Sequence edits in a minibinder against a Hyphomicrobiales response regulator

The target is a response regulator from Hyphomicrobiales, possibly a single domain of it.

Target sequence: MQASILIVEDEWLIAEDYASTLTQAGYYVVGPCPSVDAALAALDQESIDAAVLDIQLHDETSFPVAKRLQSLGIPFAFLSGQGREHLPSELATCSLLPKPVARAALLTVASQLSSDATLQKKRR

Starting binder sequence: SLELAKNVLEFAKEFSERYNVPPKIAERMKNEFIEPLEEFLRGEIAVDELYMKSLYILVSVKKEIGLPKDKQKEEYLKLKSIFEDFEAQ

Here is the predicted structure of the unmutated complex.
Amino acid sequence: MQASILIVEDEWLIAEDYASTLTQAGYYVVGPCPSVDAALAALDQESIDAAVLDIQLHDETSFPVAKRLQSLGIPFAFLSGQGREHLPSELATCSLLPKPVARAALLTVASQLSSDATLQKKRR
Amino acid sequence: SLELAKNVLEFAKEFSERYNVPPKIAERMKNEFIEPLEEFLRGEIAVDELYMKSLYILVSVKKEIGLPKDKQKEEYLKLKSIFEDFEAQ
């Protein structure tokens, strides 16, 4: 079964590059979604195994998406140019990758998240 | 590694000429490429990090000059191919 990864990123060239990297590695990519609203709609409409979230979108943060993913038990990682001290307390222990995110780092985290999604489903 | 740096700088020069980038922006773009290229040549960053930093520079400049979306895709693919060709060797 092909793992389904949601990408939340508002810059379309960066989003395209992430999607290409993940697709070539065999993942099914949902989105990329440029906004909180688009990401939340995708979560309502598609089966999503894991997510990769840029923290800062155009006029908002992706924190509402992260909170929804937590409530759904879907593992995710943040991409950030800043340290974890900028995360709300309820998200402070979430996975975080420093930007710029190299392609190898993206693939490693996608693999880890996909493995976590499988384990979480078995424990449910 | 020196050939990759040459190709990335040539990309920046050709980009500036192709789209008649204002001289002040073109000079800034060139300088922005030089910093990560020097880091790469000193072994301080890997090629993947150089690639992503180069992509962020392209993203910044294409926004500043209002590059049409189809041209953004073309330039992205050119930049990507420079790195893909290097990694294939």

Every structure and every effect on binding reported here comes from computation, not from experiment.

The first mutant, K69R/K73F, alters two lysines in binder helix 4. Both rest against target W12, and K73 also forms a salt bridge with target E16. The pair is predicted to be beneficial, and the mutant becomes the working design. R69 and F73 both stay on W12, while the salt bridge disappears. A flat guanidinium group and a phenyl ring may each cover tryptophan better than lysine does, though their contributions are not separated.

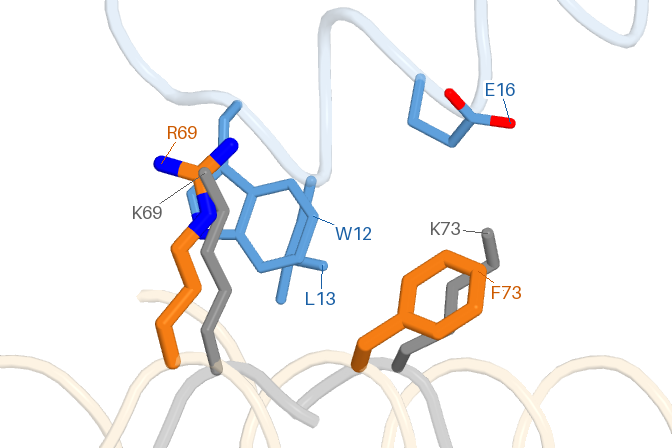
K69R/K73F beside target W12, L13 and E16, with old side chains in gray, new ones in orange and target residues in blue. Here and below, any dashes link polar atoms that lie close in one sampled model; the discussion ignores those that don't recur across predictions.

In D48E/Y51A/Y76R, binder D48 (helix 3) starts out against target A102 and R103, salt-bridged to R103 and hydrogen-bonded to the backbone of R103 and A104. Y51 (helix 3) and Y76 (helix 4) both hydrogen-bond to target D17, with Y51 also lying against R103 and Y76 against L13 and E16. With these edits, predicted affinity falls sharply. No reliable pose emerges, perhaps because both rings around D17 are removed together.

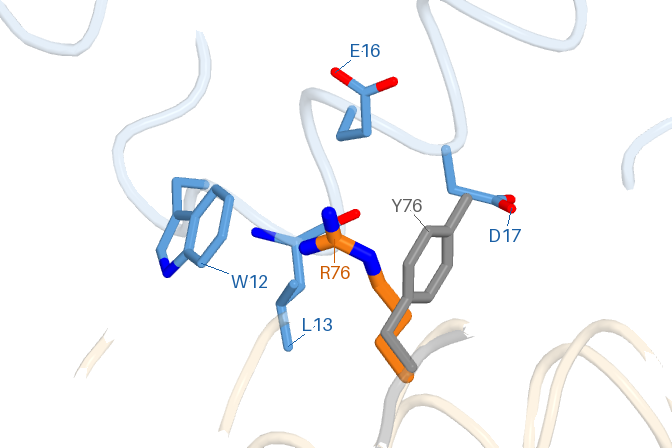
Y76R near target W12, L13, E16 and D17, with the mutant overlaid on the earlier design's pose.

V59H/Y76N replaces the helix 3 valine that sits on target E11, L13 and I14, along with the tyrosine spanning L13, E16 and D17. In the model, this mutant seems to bind far less strongly than the working design. Its placement is uncertain, but polar side chains at both positions would plausibly make poor cover for the target's hydrophobic L13 and I14.

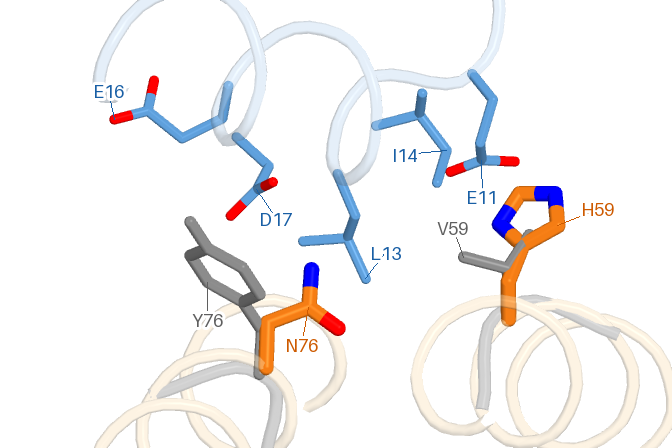
V59H/Y76N near target E11, L13, I14, E16 and D17, overlaid on the earlier design's pose.

D48E/K53E/L55M lies entirely in helix 3, where D48 holds the target's A102–A104 stretch, K53 leans on P100, and L55 contacts I14 and D17. If the binder acquires these edits, the complex is expected to be less stable. E48 keeps only the A102 contact, E53 hardly reaches P100, and M55 shifts to L13 and I14. Glutamate may be too long to reproduce the bonds of aspartate, although the other edits could also contribute.

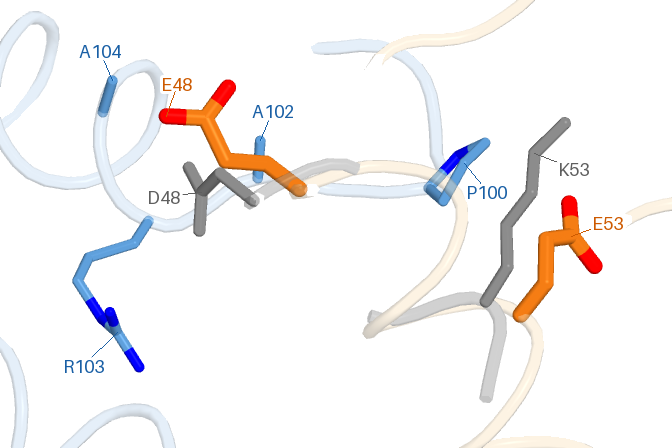
D48E/K53E with target P100, A102, R103 and A104.

Y76M/K80L changes the helix 4 tyrosine on target L13, E16 and D17 and the nearby lysine that hydrogen-bonds to target S20. Its affinity is estimated to be far below that of the working design. M76 retains only L13, L80 just grazes R103, and binder D48 loses its salt bridge to R103. These nonpolar replacements probably leave the polar side of the target helix poorly matched.

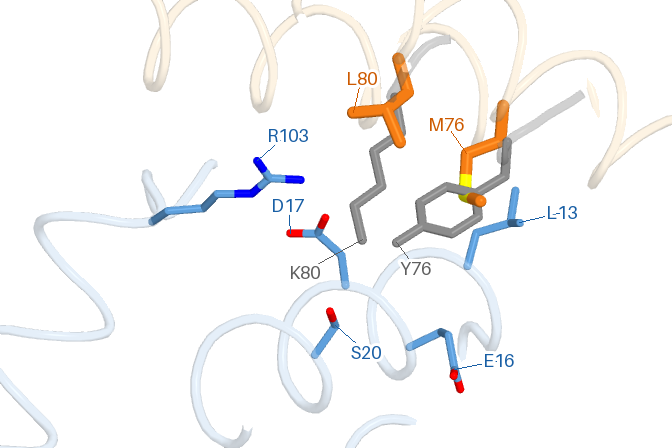
Y76M/K80L with target L13, E16, D17, S20 and R103.

Y51K/Q72I exchanges the tyrosine lying across target D17 and R103 and a helix 4 glutamine that hydrogen-bonds to target W12. The computed effect is strongly detrimental. K51 forms a salt bridge with D17 but no longer contacts R103, and I72 touches W12 without a hydrogen bond. The new charge pair apparently cannot make up for the missing ring, the missing glutamine amide, or both.

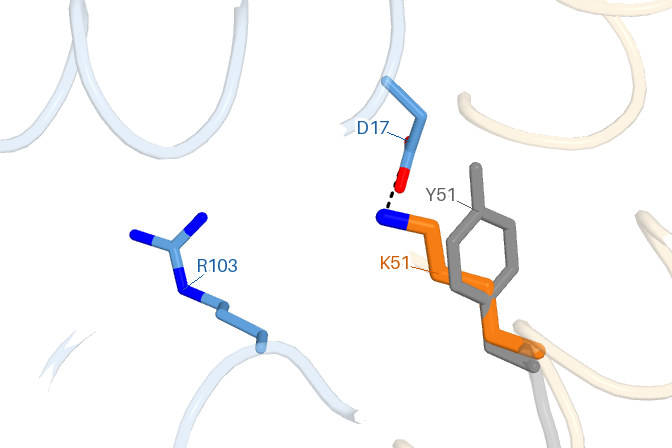
Y51K with target D17 and R103.

L55N/F73Y/K80L involves the leucine on target I14 and D17, the phenylalanine on W12 and the lysine bonded to S20. Putting these edits into the binder lowers predicted affinity steeply. The model cannot place the mutant with confidence. A polar asparagine against I14 and the absence of a partner for S20 are both plausible causes, and the added hydroxyl at 73 cannot be judged separately.

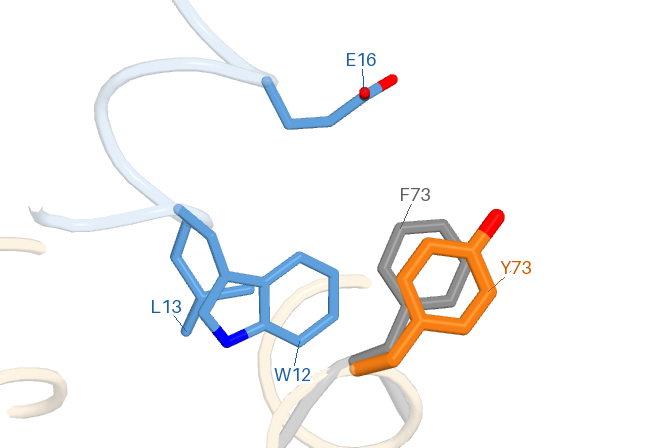
F73Y near target W12, L13 and E16, with the mutant overlaid on the earlier design's pose.

Y56F/F73S alters two aromatic residues. Binder Y56, in helix 3, rests on target I14, K99 and P100 and hydrogen-bonds to Y18, while F73 covers W12. The mutant appears, by prediction, to bind much more weakly than the working design. F56 keeps the packing without the hydrogen bond, and S73 still touches W12. Serine offers very little surface to a tryptophan, which may explain the loss, though neither edit is tested alone.

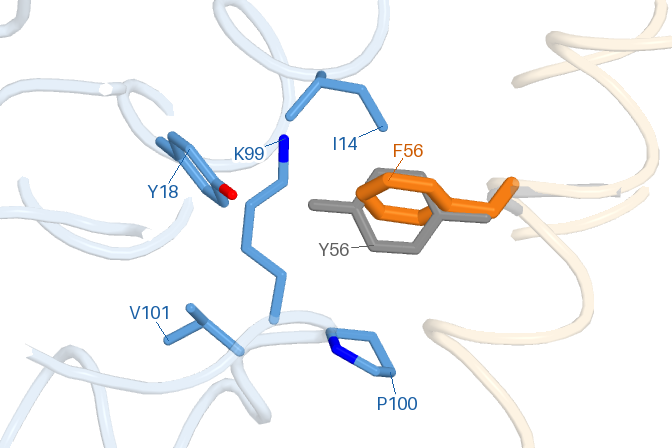
Y56F with target I14, Y18, K99, P100 and V101.

P23E/M52A pairs a helix 2 proline that makes no steady target contact with a helix 3 methionine that only brushes target D17, Y18 and P100–R103. Assuming both edits, the modelled complex is more stable, and they are carried forward. A52 settles against P100 as binder K53 leaves it, and E23 stays out of the interface. A small side chain may fit this loop more neatly than methionine, although replacing proline could also help helix 2.

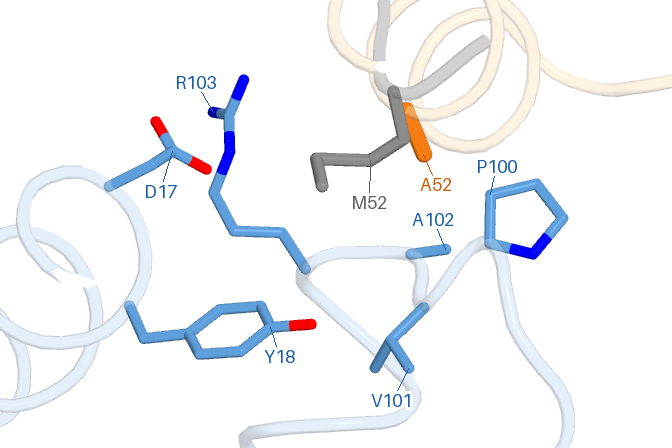
M52A with target D17, Y18, P100, V101, A102 and R103.

K30H/Y51H changes a helix 2 lysine with no lasting target contact and the tyrosine on target D17 and R103. Estimated affinity is close to that of the working design, which is retained. H30 remains uninvolved, and H51 only skims R103. The hydrogen bond from position 51 to D17 therefore looks dispensable, at least when a ring remains there.

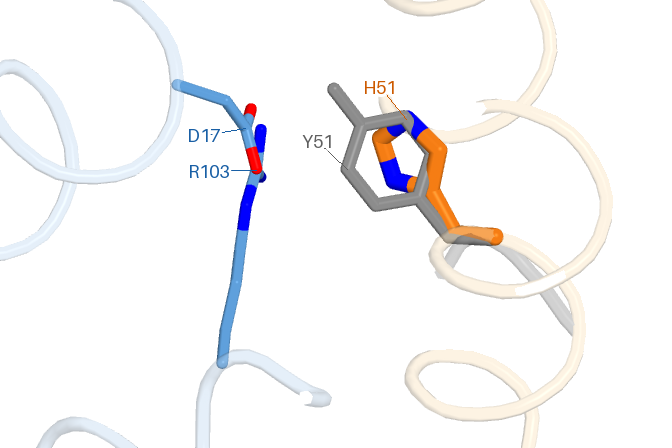
Y51H with target D17 and R103.

R69Q/Q72Y/K80R falls in helix 4, where R69 lies on target W12, Q72 hydrogen-bonds to it, and K80 bonds to S20. The combination is predicted to be highly detrimental. Q69 stays on W12 and R80 keeps the S20 bond, but Y72 contacts L13 in place of W12, and binder K63 loses its salt bridge to target E11. The bulky tyrosine may disturb this end of the interface.

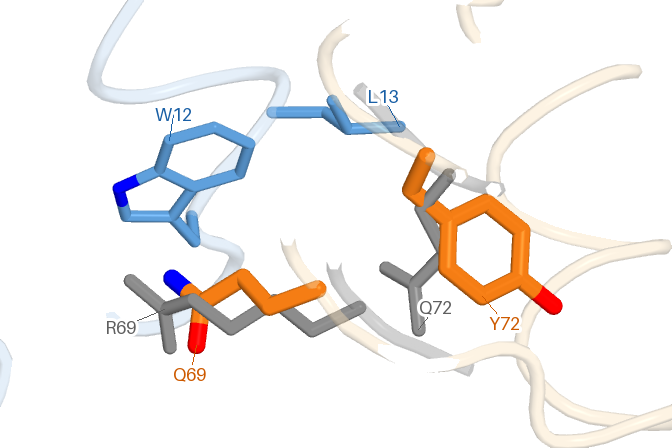
R69Q/Q72Y with target W12 and L13.

D48E/Y51K combines edits to the aspartate bonded to the backbone of target R103 and A104 and the tyrosine on D17 and R103. Once they are in the binder, computed affinity drops heavily. E48 touches R103 but keeps its backbone bond only to A104, and K51 finds no steady partner. Both edits have appeared in other weakened mutants, suggesting that this region prefers a short acid beside a ring.

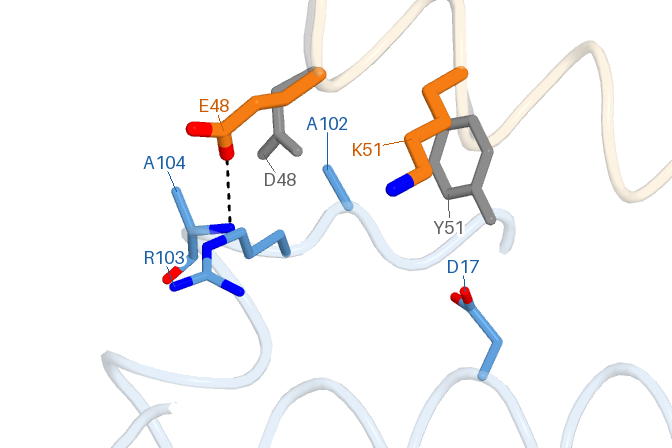
D48E/Y51K with target D17, A102, R103 and A104.

F11W/E39Q/Y56Q alters binder F11 (helix 1) and E39 (helix 2), neither in regular contact with the target, and Y56, which meets target I14, Y18, K99 and P100. The modelled mutant seems to bind about as strongly as the working design and is not adopted. W11 and Q39 gain no steady contacts, and Q56 barely reaches P100. Despite its contacts, Y56 may contribute little, unless the other edits offset its loss.

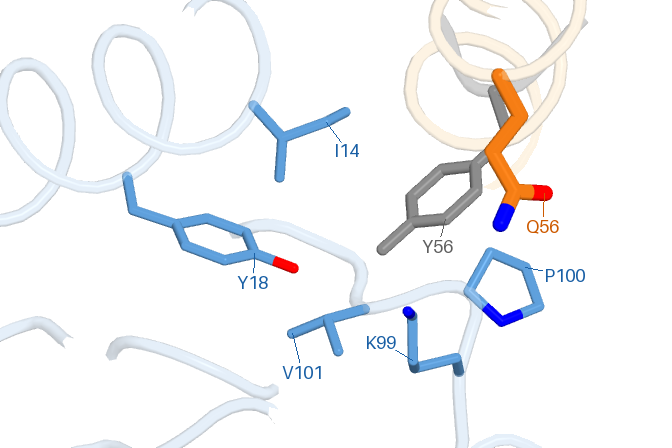
Y56Q, from F11W/E39Q/Y56Q, with target I14, Y18, K99, P100 and V101.

E49V/L50A/Y56Q places the same glutamine edit alongside two others in helix 3. E49 only grazes target A102, and L50 has no steady target contact. With all three, the complex is expected to be more stable, and this mutant becomes the working design. V49 still grazes A102, A50 remains clear of the target, and Q56 lightly touches I14, K99 and P100. The contacts do not explain the gain. Since Y56Q brought none in the previous mutant, the edits at 49 and 50 may matter.

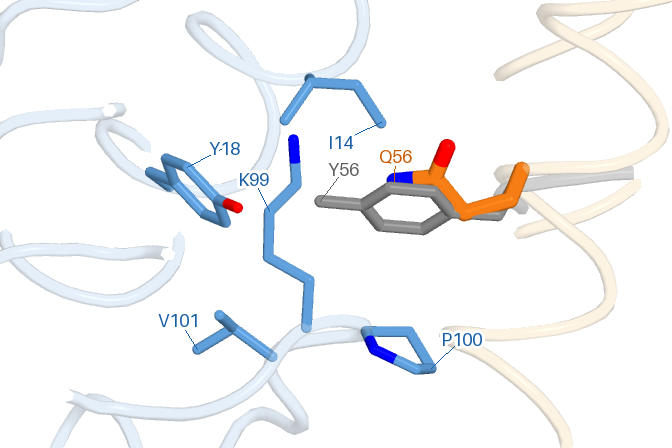
Y56Q, from E49V/L50A/Y56Q, with target I14, Y18, K99, P100 and V101.

D48Y/K80W puts aromatic residues in place of the aspartate on the target's A102–A104 stretch and the lysine that bonds to S20 near the like-charged R103. Affinity is estimated to be much lower than that of the working design. No dependable pose is found. The large rings may crowd these polar sites, and tyrosine lacks the carboxylate that accepts the backbone hydrogen bonds.

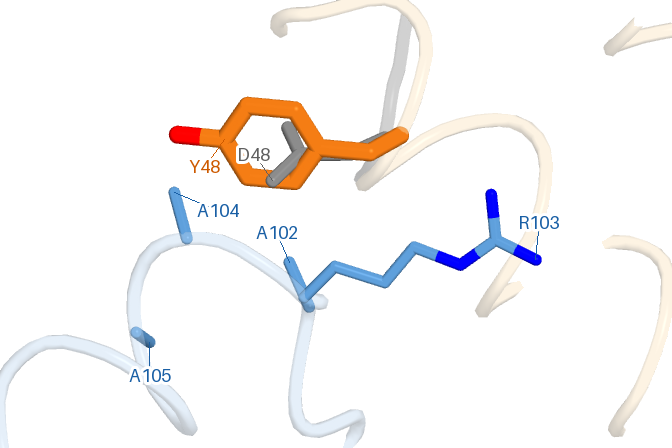
D48Y near target A102, R103, A104 and A105, with the mutant overlaid on the earlier design's pose.

Q72E/K80R/E87R changes charged and polar groups along helix 4. Q72 bonds to target W12 and K80 to S20, while E87 is in marginal contact with R103. The predicted effect is detrimental. E72 and R80 preserve the hydrogen bonds, and E72 also touches L13, but R87 brings a positive charge close to R103. Repulsion there is a likely cause, and E72 also adds negative charge near an acidic part of the target.

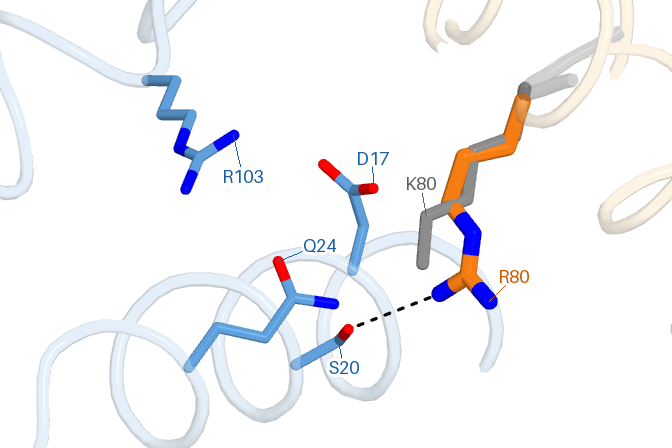
K80R with target D17, S20, Q24 and R103.

Y51F/R69K/Y76F removes the hydroxyls of both tyrosines bonded to target D17 and restores the original lysine against W12. When these edits enter the binder, predicted affinity holds, and the working design is unchanged. F76 still covers L13, E16 and D17, F51 only brushes D17, and K69 stays on W12. Binder K80 gains a salt bridge to D17, which may compensate for the lost bonds. The rings seem to matter more than their hydroxyls, and the tolerance of K69 points to F73 as the likelier source of the first gain.

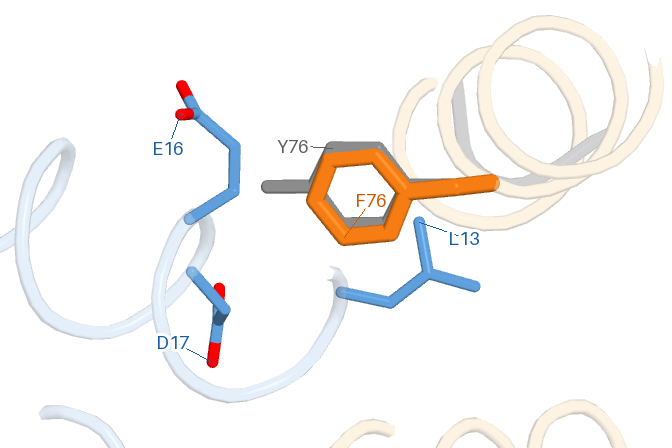
Y76F with target L13, E16 and D17.

A52L/R69V/F73I introduces branched aliphatic residues where A52 meets target P100, R69 meets W12, and F73 meets W12 and E16. The model suggests far weaker binding than for the working design. It yields no trustworthy pose, so any reason is tentative. Leucine may crowd P100, and valine and isoleucine are poor helix formers that offer W12 no flat face.

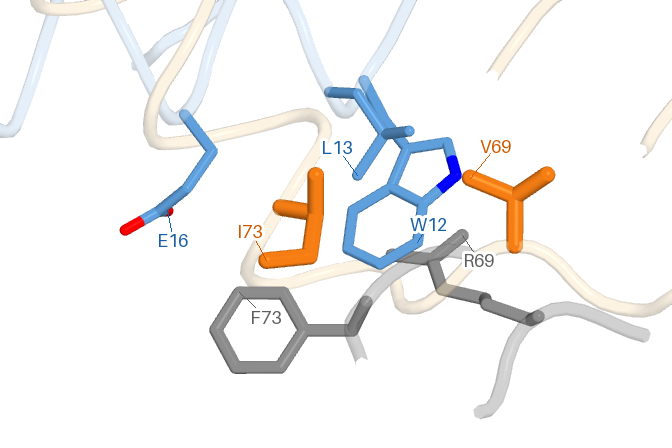
R69V/F73I near target W12, L13 and E16, with the mutant overlaid on the earlier design's pose.

L55F/K80S/E84R replaces the leucine on target I14 and D17, the lysine bonded to S20, and a helix 4 glutamate salt-bridged to R103. Given these edits, the complex is predicted to be less stable. F55 extends to L13, S80 bonds to R103 instead of S20, and R84 only skims Q24 and R103. Binder Y51 gains a bond to R103 but stops packing on D17, V59 leaves L13, and D48 loses its bond to the R103 backbone. The missing salt bridge and displacement by the larger F55 may both contribute.

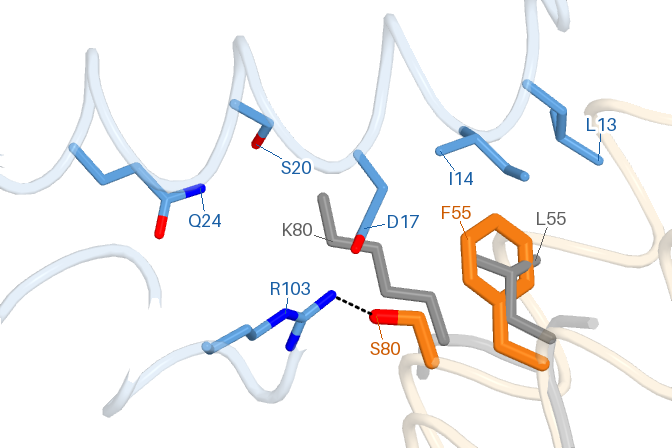
L55F/K80S with target L13, I14, D17, S20, Q24 and R103.

The best design overall carries P23E/E49V/L50A/M52A/Y56Q/K69R/K73F. It is predicted to bind far better than the starting binder, and its interface is modelled with confidence.

Final binder sequence: SLELAKNVLEFAKEFSERYNVPEKIAERMKNEFIEPLEEFLRGEIAVDVAYAKSLQILVSVKKEIGLPRDKQFEEYLKLKSIFEDFEAQ

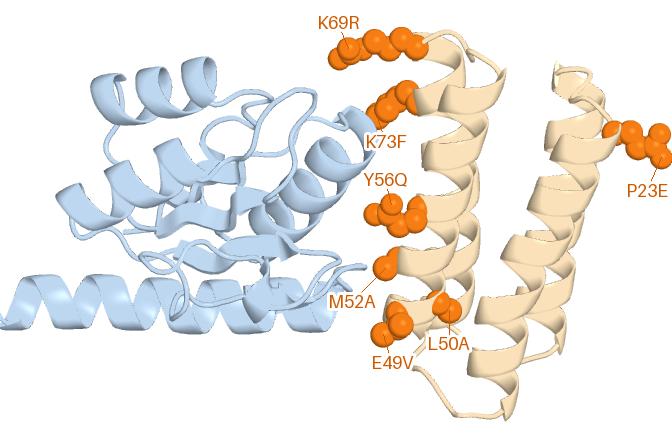
The final complex, with the target in pale blue, the binder in pale orange and side chains that differ from the start as orange spheres.

The predictions favor a binder whose helices 3 and 4 cover the target from E11 to S20 and from P100 to A104, though all the evidence comes from combined edits. Target W12 is best met by phenylalanine at binder position 73, glutamine at 72, and arginine or lysine at 69. Target L13 and I14 suit the moderate aliphatic side chains of L55 and V59, with K62 and K63 pairing with target E11 nearby. Around target D17, the models prefer rings at 51 and 76, with or without hydroxyls, and lysine at 80 to reach S20. The target's P100–A104 stretch suits a small residue at 52, aspartate at 48 for the backbone, and an acid such as E84 facing R103, while position 56 needs no ring.

The same predictions argue against lengthening D48, removing the rings at 51 or 76, and placing small or branched residues at 73. They also disfavor polar groups over target L13 and I14, hydrophobic residues at 80, and added positive charge beside target R103.